# Nanobody variants against a DUF2188 protein

The target is a DUF2188 domain-containing protein from Bacillota. Its site is mostly helical, with hydrophobic side chains set among polar and charged ones. The binder is a 117-residue nanobody, numbered sequentially along its chain rather than by an antibody scheme. All structures and binding outcomes here are computed, not measured.

Target sequence: MPWTMNDYPNTWKNFDELERKKAIDIGNAMLKDGYKEGDVIPIATQQAKDWYKDATKDELDELKHKHITQHQKDQSANPKLNDENVHVYFEDDEWKVKTEGAKQASDTFEKKADATKRAQDIADNRGTKVIEHNKNETS

Starting nanobody: QWQLVESGGGLVQAGGSLRLSCTASGFTLSTAINGWYRQTAGNEREWVAFILSGGTTFYADSVKGRFTISRDNAKNTVYLQMNSLKPEDTAVYYCAALSTRIYIFNWGQGTPVTVSS

Structure prediction before any mutation:
Amino acid sequence: MPWTMNDYPNTWKNFDELERKKAIDIGNAMLKDGYKEGDVIPIATQQAKDWYKDATKDELDELKHKHITQHQKDQSANPKLNDENVHVYFEDDEWKVKTEGAKQASDTFEKKADATKRAQDIADNRGTKVIEHNKNETS
Amino acid sequence: QWQLVESGGGLVQAGGSLRLSCTASGFTLSTAINGWYRQTAGNEREWVAFILSGGTTFYADSVKGRFTISRDNAKNTVYLQMNSLKPEDTAVYYCAALSTRIYIFNWGQGTPVTVSS
Repeated sequence: MPWTMNDYPNTWKNFDELERKKAIDIGNAMLKDGYKEGDVIPIATQQAKDWYKDATKDELDELKHKHITQHQKDQSANPKLNDENVHVYFEDDEWKVKTEGAKQASDTFEKKADATKRAQDIADNRGTKVIEHNKNETS
Repeated sequence: QWQLVESGGGLVQAGGSLRLSCTASGFTLSTAINGWYRQTAGNEREWVAFILSGGTTFYADSVKGRFTISRDNAKNTVYLQMNSLKPEDTAVYYCAALSTRIYIFNWGQGTPVTVSS
């Protein structure tokens, strides 16, 4: 059901790569909330266009290093984890972001700095903290 | 810390108007997709209207031409102006926001609207 960079609506085929990635992120969040594809595609299309037009270099770099499929798995799981700290750890050659008590990582990045920024954004939203782990630690 | 607080619900006669407000604290609505949902007893939520970060609006077919969504960025508040109300519009109305940066949906507690015939 969720879209990927290899499987997305034809409407997005001529988007720039990051514009398309943004449309996929928005679209998948809406699909998980129960919206129908026919409603989601026009909304995600327009929101991605608006975002891409004004996106800063830092915002584009953050999106560039994000893994879409893992991001979508945990975002729909449940807000019941909202009061917990957020962990940044290295596993399987990737930097991962995971809420304490979650079964799997919500986000995966190539660079620690991108994972830390994502984790800090989540923690700030909740009023909790980021816990960073060294490469040889477990989360 | 992120909160959405709805207000403006109540009882109104058919054909009347009502304006719902939703104020956010802890995050900025201008960079989010904002929406209104409604739910009747025993049914799933249905979306009613969205306003995108760039200002473009979308409406469910059942409310087009009667409802208007708008946003006041200075007040960090989104509105739903409901005109020509029908008894079928009776529901609990929820404000929602999807952060386009972290992709987390936030919902308010809901504000009930009753339209009498």

## CDR3 and the neighbouring CDR2 contacts

The first design carries Y103Q/F105M, both in CDR3. In the starting nanobody, Y103 hydrogen-bonds to target K22 and D25 and lies against them and I26, while F105 rests on target D33. The predicted effect is that binding gets weaker. Q103 keeps only the I26 contact, and M105 hardly reaches D33. Flexible side chains probably cover this helix less well than rings do, though the two effects cannot be separated.

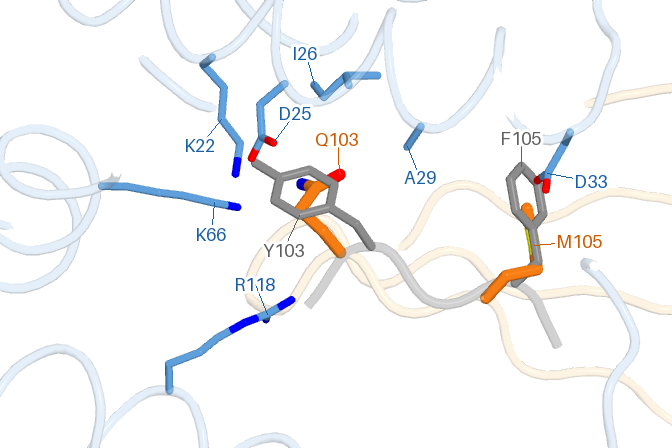
Y103Q/F105M near target K22, D25, I26 and D33, with old side chains in gray, new ones in orange and target residues in blue. Each close-up shows one of several predicted models, with close polar atoms joined by dashes; the text goes by what most predictions agree on, which may be fewer bonds.

L52F/R101N/I104R spans two loops. Binder L52 in CDR2 touches target Q46 and Q47, R101 forms a salt bridge with target D121, and I104 grazes target N125. Next to the starting design, this variant is predicted to bind worse. It cannot be placed reliably on the target, so there are no contacts to explain the result.

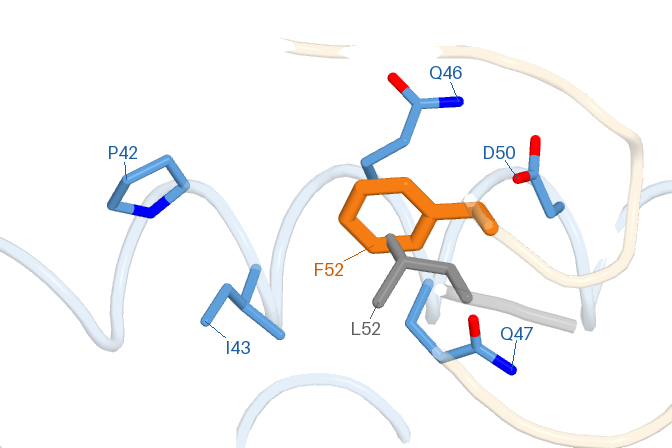
L52F beside target I43, Q46, Q47 and D50.

L52V/F105Y shortens the leucine lying on target Q46 and Q47 and adds a hydroxyl to the ring on target D33. The predicted call is that it enhances binding, and both substitutions are carried forward. V52 keeps the glutamine contacts, Y105 reaches target Y35 as well as D33, and binder I33 now meets target I43. A closer fit may be the reason, but this design cannot show which substitution supplies it.

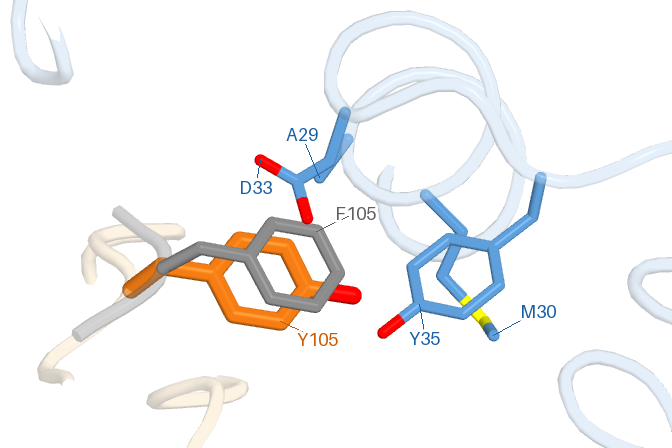
F105Y beside target A29, M30, D33 and Y35.

F58N/Y103R/Y105H replaces three aromatic residues. Binder F58 covers target P42, I43 and Q46. Y103 hydrogen-bonds to target K22 and touches D25, I26, A29 and H71, while Y105 meets target D33 and Y35. Introducing these substitutions sharply decreases predicted affinity. No dependable pose emerges, although losing so much nonpolar ring surface at once is a plausible cause.

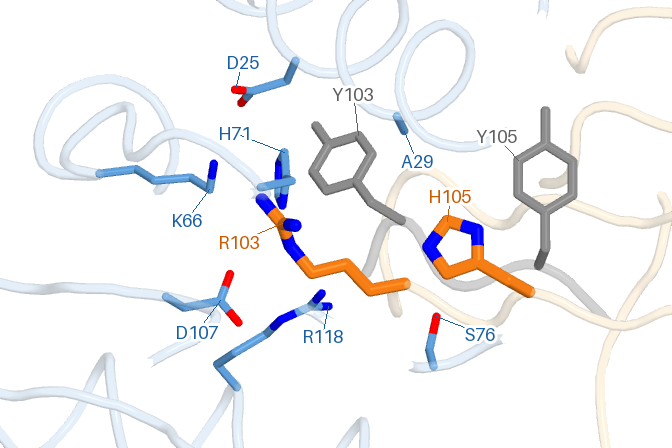
Y103R/Y105H laid onto the earlier design's pose, near target D25, A29, K66 and H71.

## CDR2 and the hydrophobic patch

F50I changes a CDR2 residue whose ring sits against target M30, Y35 and I43. The expected effect is that binding gets stronger, making L52V/F105Y plus F50I the best design so far. I50 keeps Y35 and I43 but leaves M30. Binder Y103 regains its hydrogen bond to target D25 and Q1 meets target G127, while I33 loses target I43 and Y105 loses target Y35. The smaller hydrophobic side chain may let the nanobody settle more comfortably.

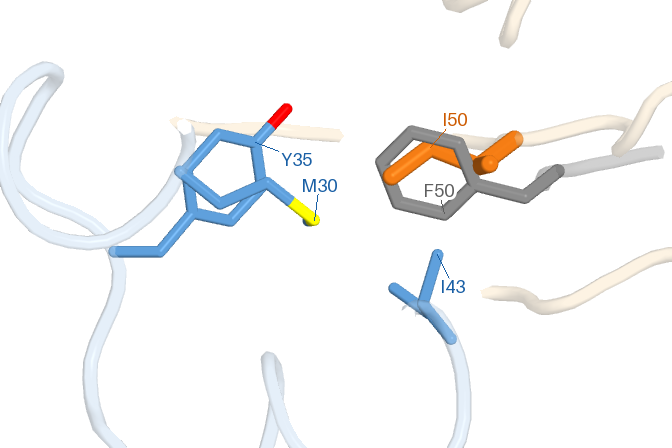
F50I facing target M30, Y35 and I43.

I50F/S53T returns the ring to where I50 touches target Y35 and I43, and adds a methyl group to S53, which hydrogen-bonds to target Q47. Next to the best design so far, this variant is predicted to bind far worse. F50 regains target M30, T53 keeps its hydrogen bonding and leans on Q47, and binder W2 bonds to the backbone of target N125. These contacts do not explain the drop, though the previous design casts suspicion on F50.

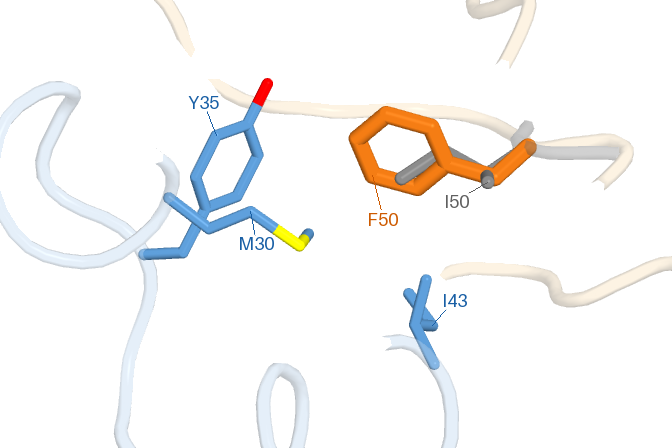
I50F facing target M30, Y35 and I43.

I50F/V52L/T100I enlarges three side chains. I50 touches target Y35 and I43, V52 touches target Q46 and Q47, and T100 in CDR3 meets target Q47 and makes a backbone hydrogen bond with target K22. The predicted call is greatly reduced binding. F50 trades target Y35 for M30, L52 holds the same partners, and I100 adds target W51. Binder G54 loses a backbone hydrogen bond with target D50, and F58 loses target Q46. The combined bulk may alter how CDR2 sits.

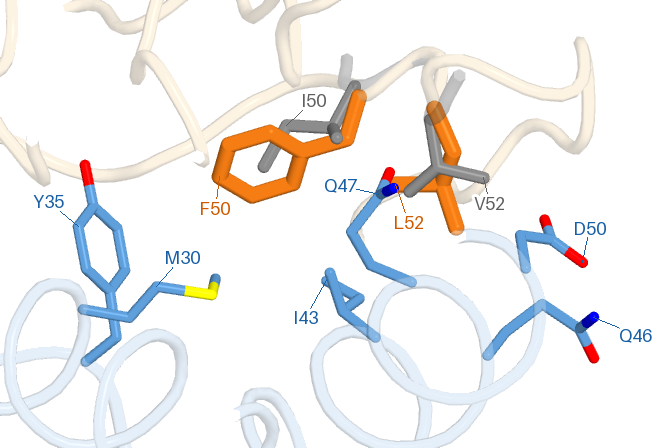
V52L/I50F among target M30, Y35, I43, Q46 and Q47.

## Around target Q47 and the adjacent helix

V52F/T56S/Y103V alters V52 on target Q46 and Q47, T56 on target Q46, and Y103, which hydrogen-bonds to target K22 and D25 and also covers I26 and A29. Introducing the three greatly decreases modelled affinity. The binding geometry is uncertain. Crowding at position 52 and loss of the tyrosine are both possible causes.

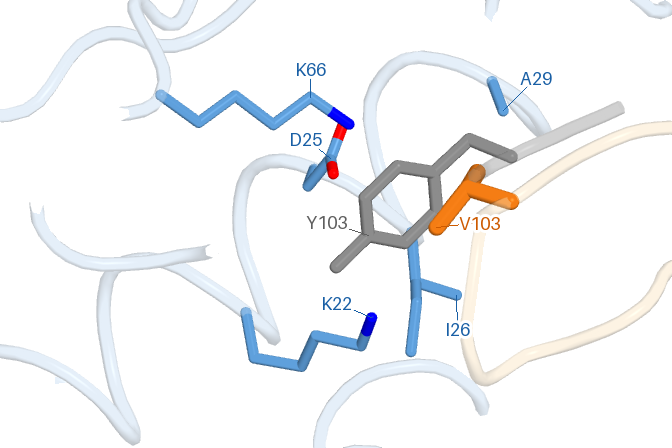
Y103V near target K22, D25, I26 and A29.

T100I alone replaces the threonine that touches target Q47 and makes a backbone hydrogen bond with target K22. The predicted effect is that binding gets neither appreciably stronger nor weaker, so T100 stays. I100 keeps those contacts and adds target I26 and W51, while binder Y103 reaches target K66. The threonine hydroxyl appears dispensable, and the added hydrophobic contact brings no clear gain by itself.

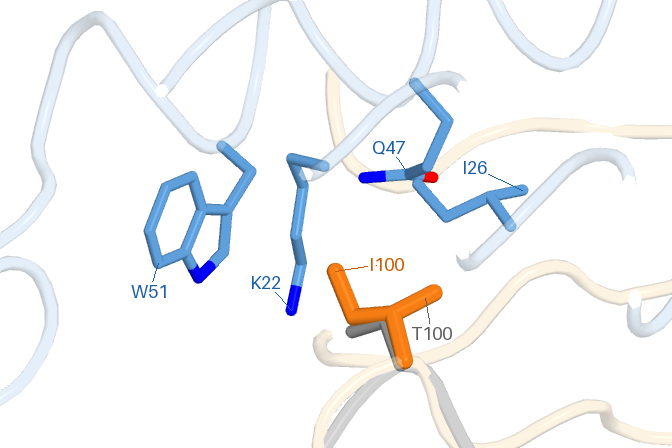
T100I among target K22, I26, Q47 and W51.

V52N puts a polar amide in place of the valine against target Q46 and Q47. Next to the best design so far, the variant is expected to bind far worse, and it has no trustworthy pose. Glutamines have polar tips but nonpolar methylene groups along their stems, which may suit an aliphatic neighbour. Asparagine would have to shed water there without necessarily finding hydrogen bonds in return.

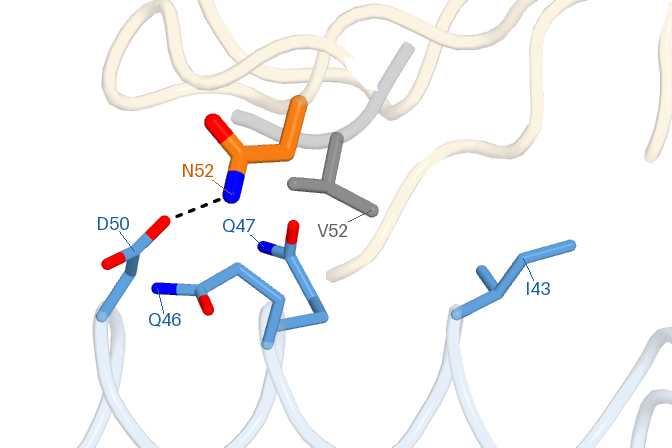
V52N beside target I43, Q46, Q47 and D50.

Y105F removes the hydroxyl from the ring resting on target D33. The predicted call is that it does essentially nothing to binding, and Y105 stays. F105 touches target D33 and Y35, binder T100 reaches target I26, and R101 regains its salt bridge with target D121. The hydroxyl seems to matter little. This hints that L52V drove the earlier L52V/F105Y gain, although position 50 has since changed.

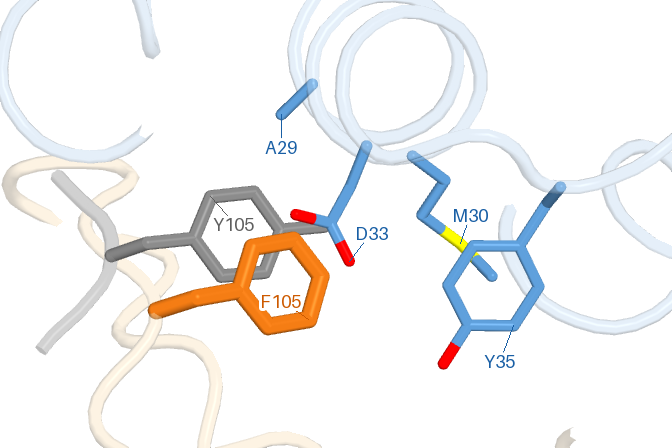
Y105F beside target A29, M30, D33 and Y35.

V52R places a long, charged side chain where valine meets target Q46 and Q47. Introducing it steeply decreases computed affinity. The complex cannot be modelled with confidence. Together with V52N, this suggests that the position prefers a modestly sized hydrophobic residue despite its polar neighbours.

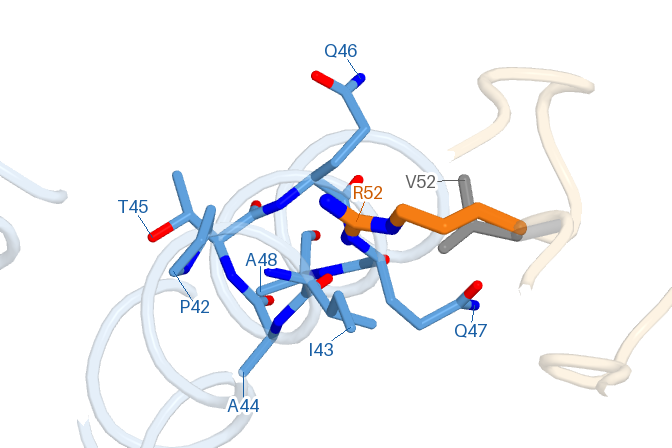
V52R laid onto the earlier design's pose, along the target helix from P42 to A48.

## Across the CDR2 and CDR3 face

F58L/Y103N/Y105R removes the rings that cover target P42, I43 and Q46 (F58), target K22, D25, I26 and A29 (Y103), and target D33 (Y105). The predicted effect is that binding gets much weaker. The pose shifts: L58 meets target Y35, D39 and I43, N103 retains only a hydrogen bond to target D25, and R105 forms a salt bridge with target D33. In the framework, Y37 moves its packing from target Y35 to D33, and W47 loses its hydrogen bond to target D39. The new polar pairings apparently cannot make up for the lost aromatic surface.

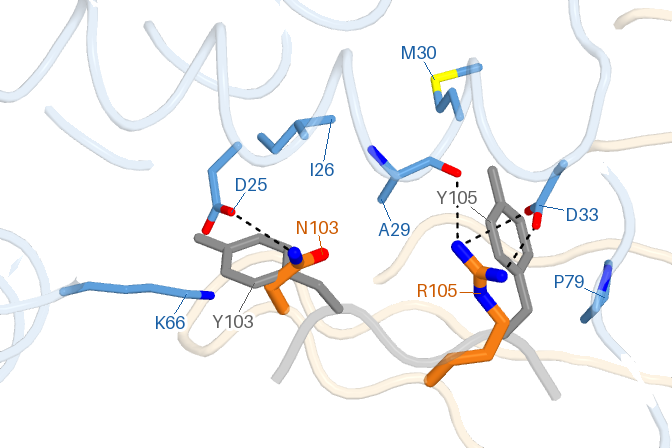
Y103N/Y105R near target D25, I26, A29 and D33.

I33V/T100H changes a CDR1 residue and a CDR3 residue that both touch target Q47, with T100 also making the backbone hydrogen bond to target K22. Next to the best design so far, this variant is predicted to bind far worse. Its placement is unresolved. Histidine may fit poorly where the β-branched threonine and isoleucine are tolerated, but the shorter side chain at 33 could also be responsible.

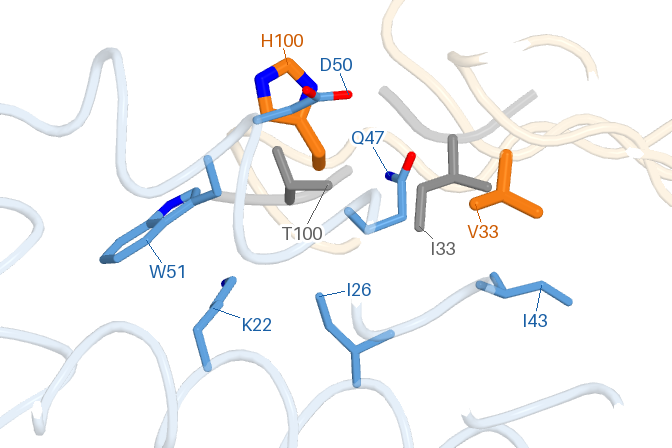
T100H/I33V among target K22, I26, I43, Q47 and W51.

S53Q/F58L lengthens the serine that hydrogen-bonds to target Q47 and replaces the ring over target P42, I43 and Q46. The predicted call is that it reduces binding. In a shifted pose, Q53 still bonds to Q47 but loses the backbone hydrogen bond, and L58 lies against target D39 and I43. Binder D61 gains a salt bridge with target K36, while Y37 loses its packing against target Y35 and W47 its hydrogen bond to target D39. Both designs containing F58L shift and lose these framework contacts, suggesting that F58 helps set the orientation.

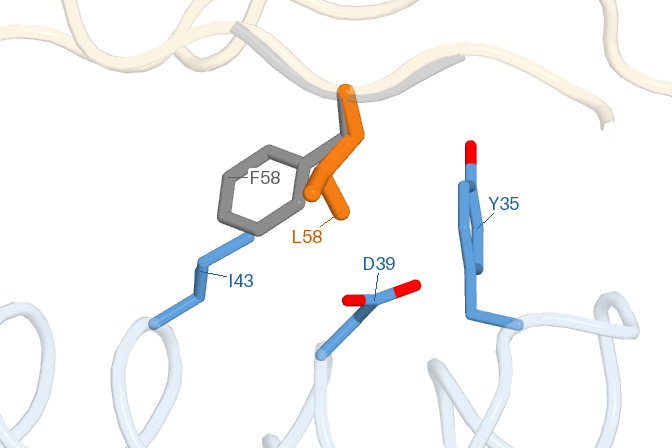
F58L with the old binder laid onto the new pose, near target Y35, D39 and I43.

V52L/S53T/T100I enlarges three residues around target Q47. V52 touches it and target Q46, S53 hydrogen-bonds to it, and T100 lies against it. Introducing them increases predicted affinity, and all three are kept. Their earlier contacts persist, T53 also rests against Q47, I100 reaches target W51, and Y103 meets target K66. Binder I50 loses target I43, and G54 loses its backbone bond with target D50. A snugger enclosure of Q47 may explain the gain, but no single substitution can be credited. Each also appears in a much poorer design containing F50, so their value probably depends on their neighbours.

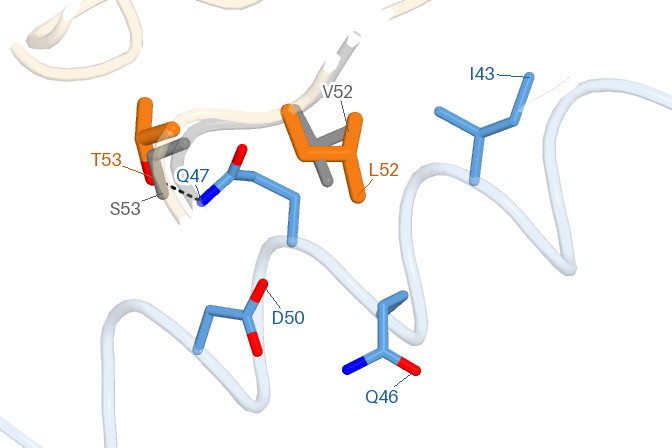
V52L/S53T beside target I43, Q46, Q47 and D50.

## The whole interface

This last design is the best overall. It differs from the start by F50I/S53T/T100I/F105Y, with position 52 back at leucine. It is predicted to bind far better than the start, and its interface is modelled with confidence.

Final nanobody: QWQLVESGGGLVQAGGSLRLSCTASGFTLSTAINGWYRQTAGNEREWVAIILTGGTTFYADSVKGRFTISRDNAKNTVYLQMNSLKPEDTAVYYCAALSIRIYIYNWGQGTPVTVSS

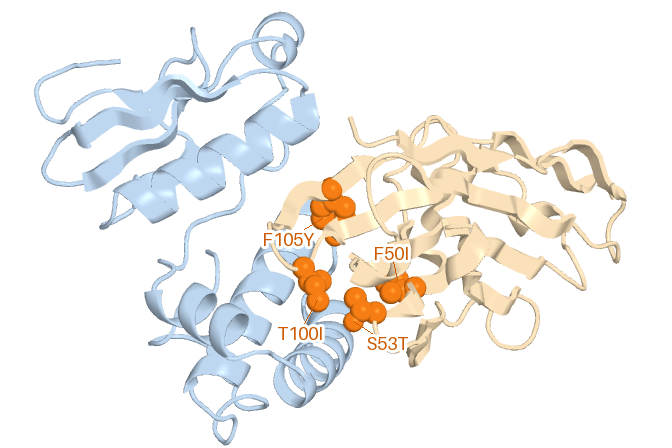
The final complex, with the target in pale blue, the binder in pale orange and side chains that differ from the start as orange spheres.

The predictions favor a binder that surrounds target Q47 with compact, mostly aliphatic side chains: I33, valine or leucine at 52, serine or threonine at 53, and threonine or isoleucine at 100. L52, T53 and I100 together fare best. At binder position 50, facing target Y35, they favor isoleucine over phenylalanine.

Around this centre they favor aromatic rings: F58 on target P42 and I43, Y103 along target K22, D25 and I26, and either tyrosine or phenylalanine at 105 on target D33. Framework Y37 and W47 contact target Y35 and D39, though neither is varied here.

The predictions argue most directly against asparagine or arginine at binder position 52. On the weaker evidence of combined substitutions, they also disfavor phenylalanine at 52, glutamine at 53, histidine at 100, and exchanging the rings at 58, 103 and 105 for smaller or more polar side chains.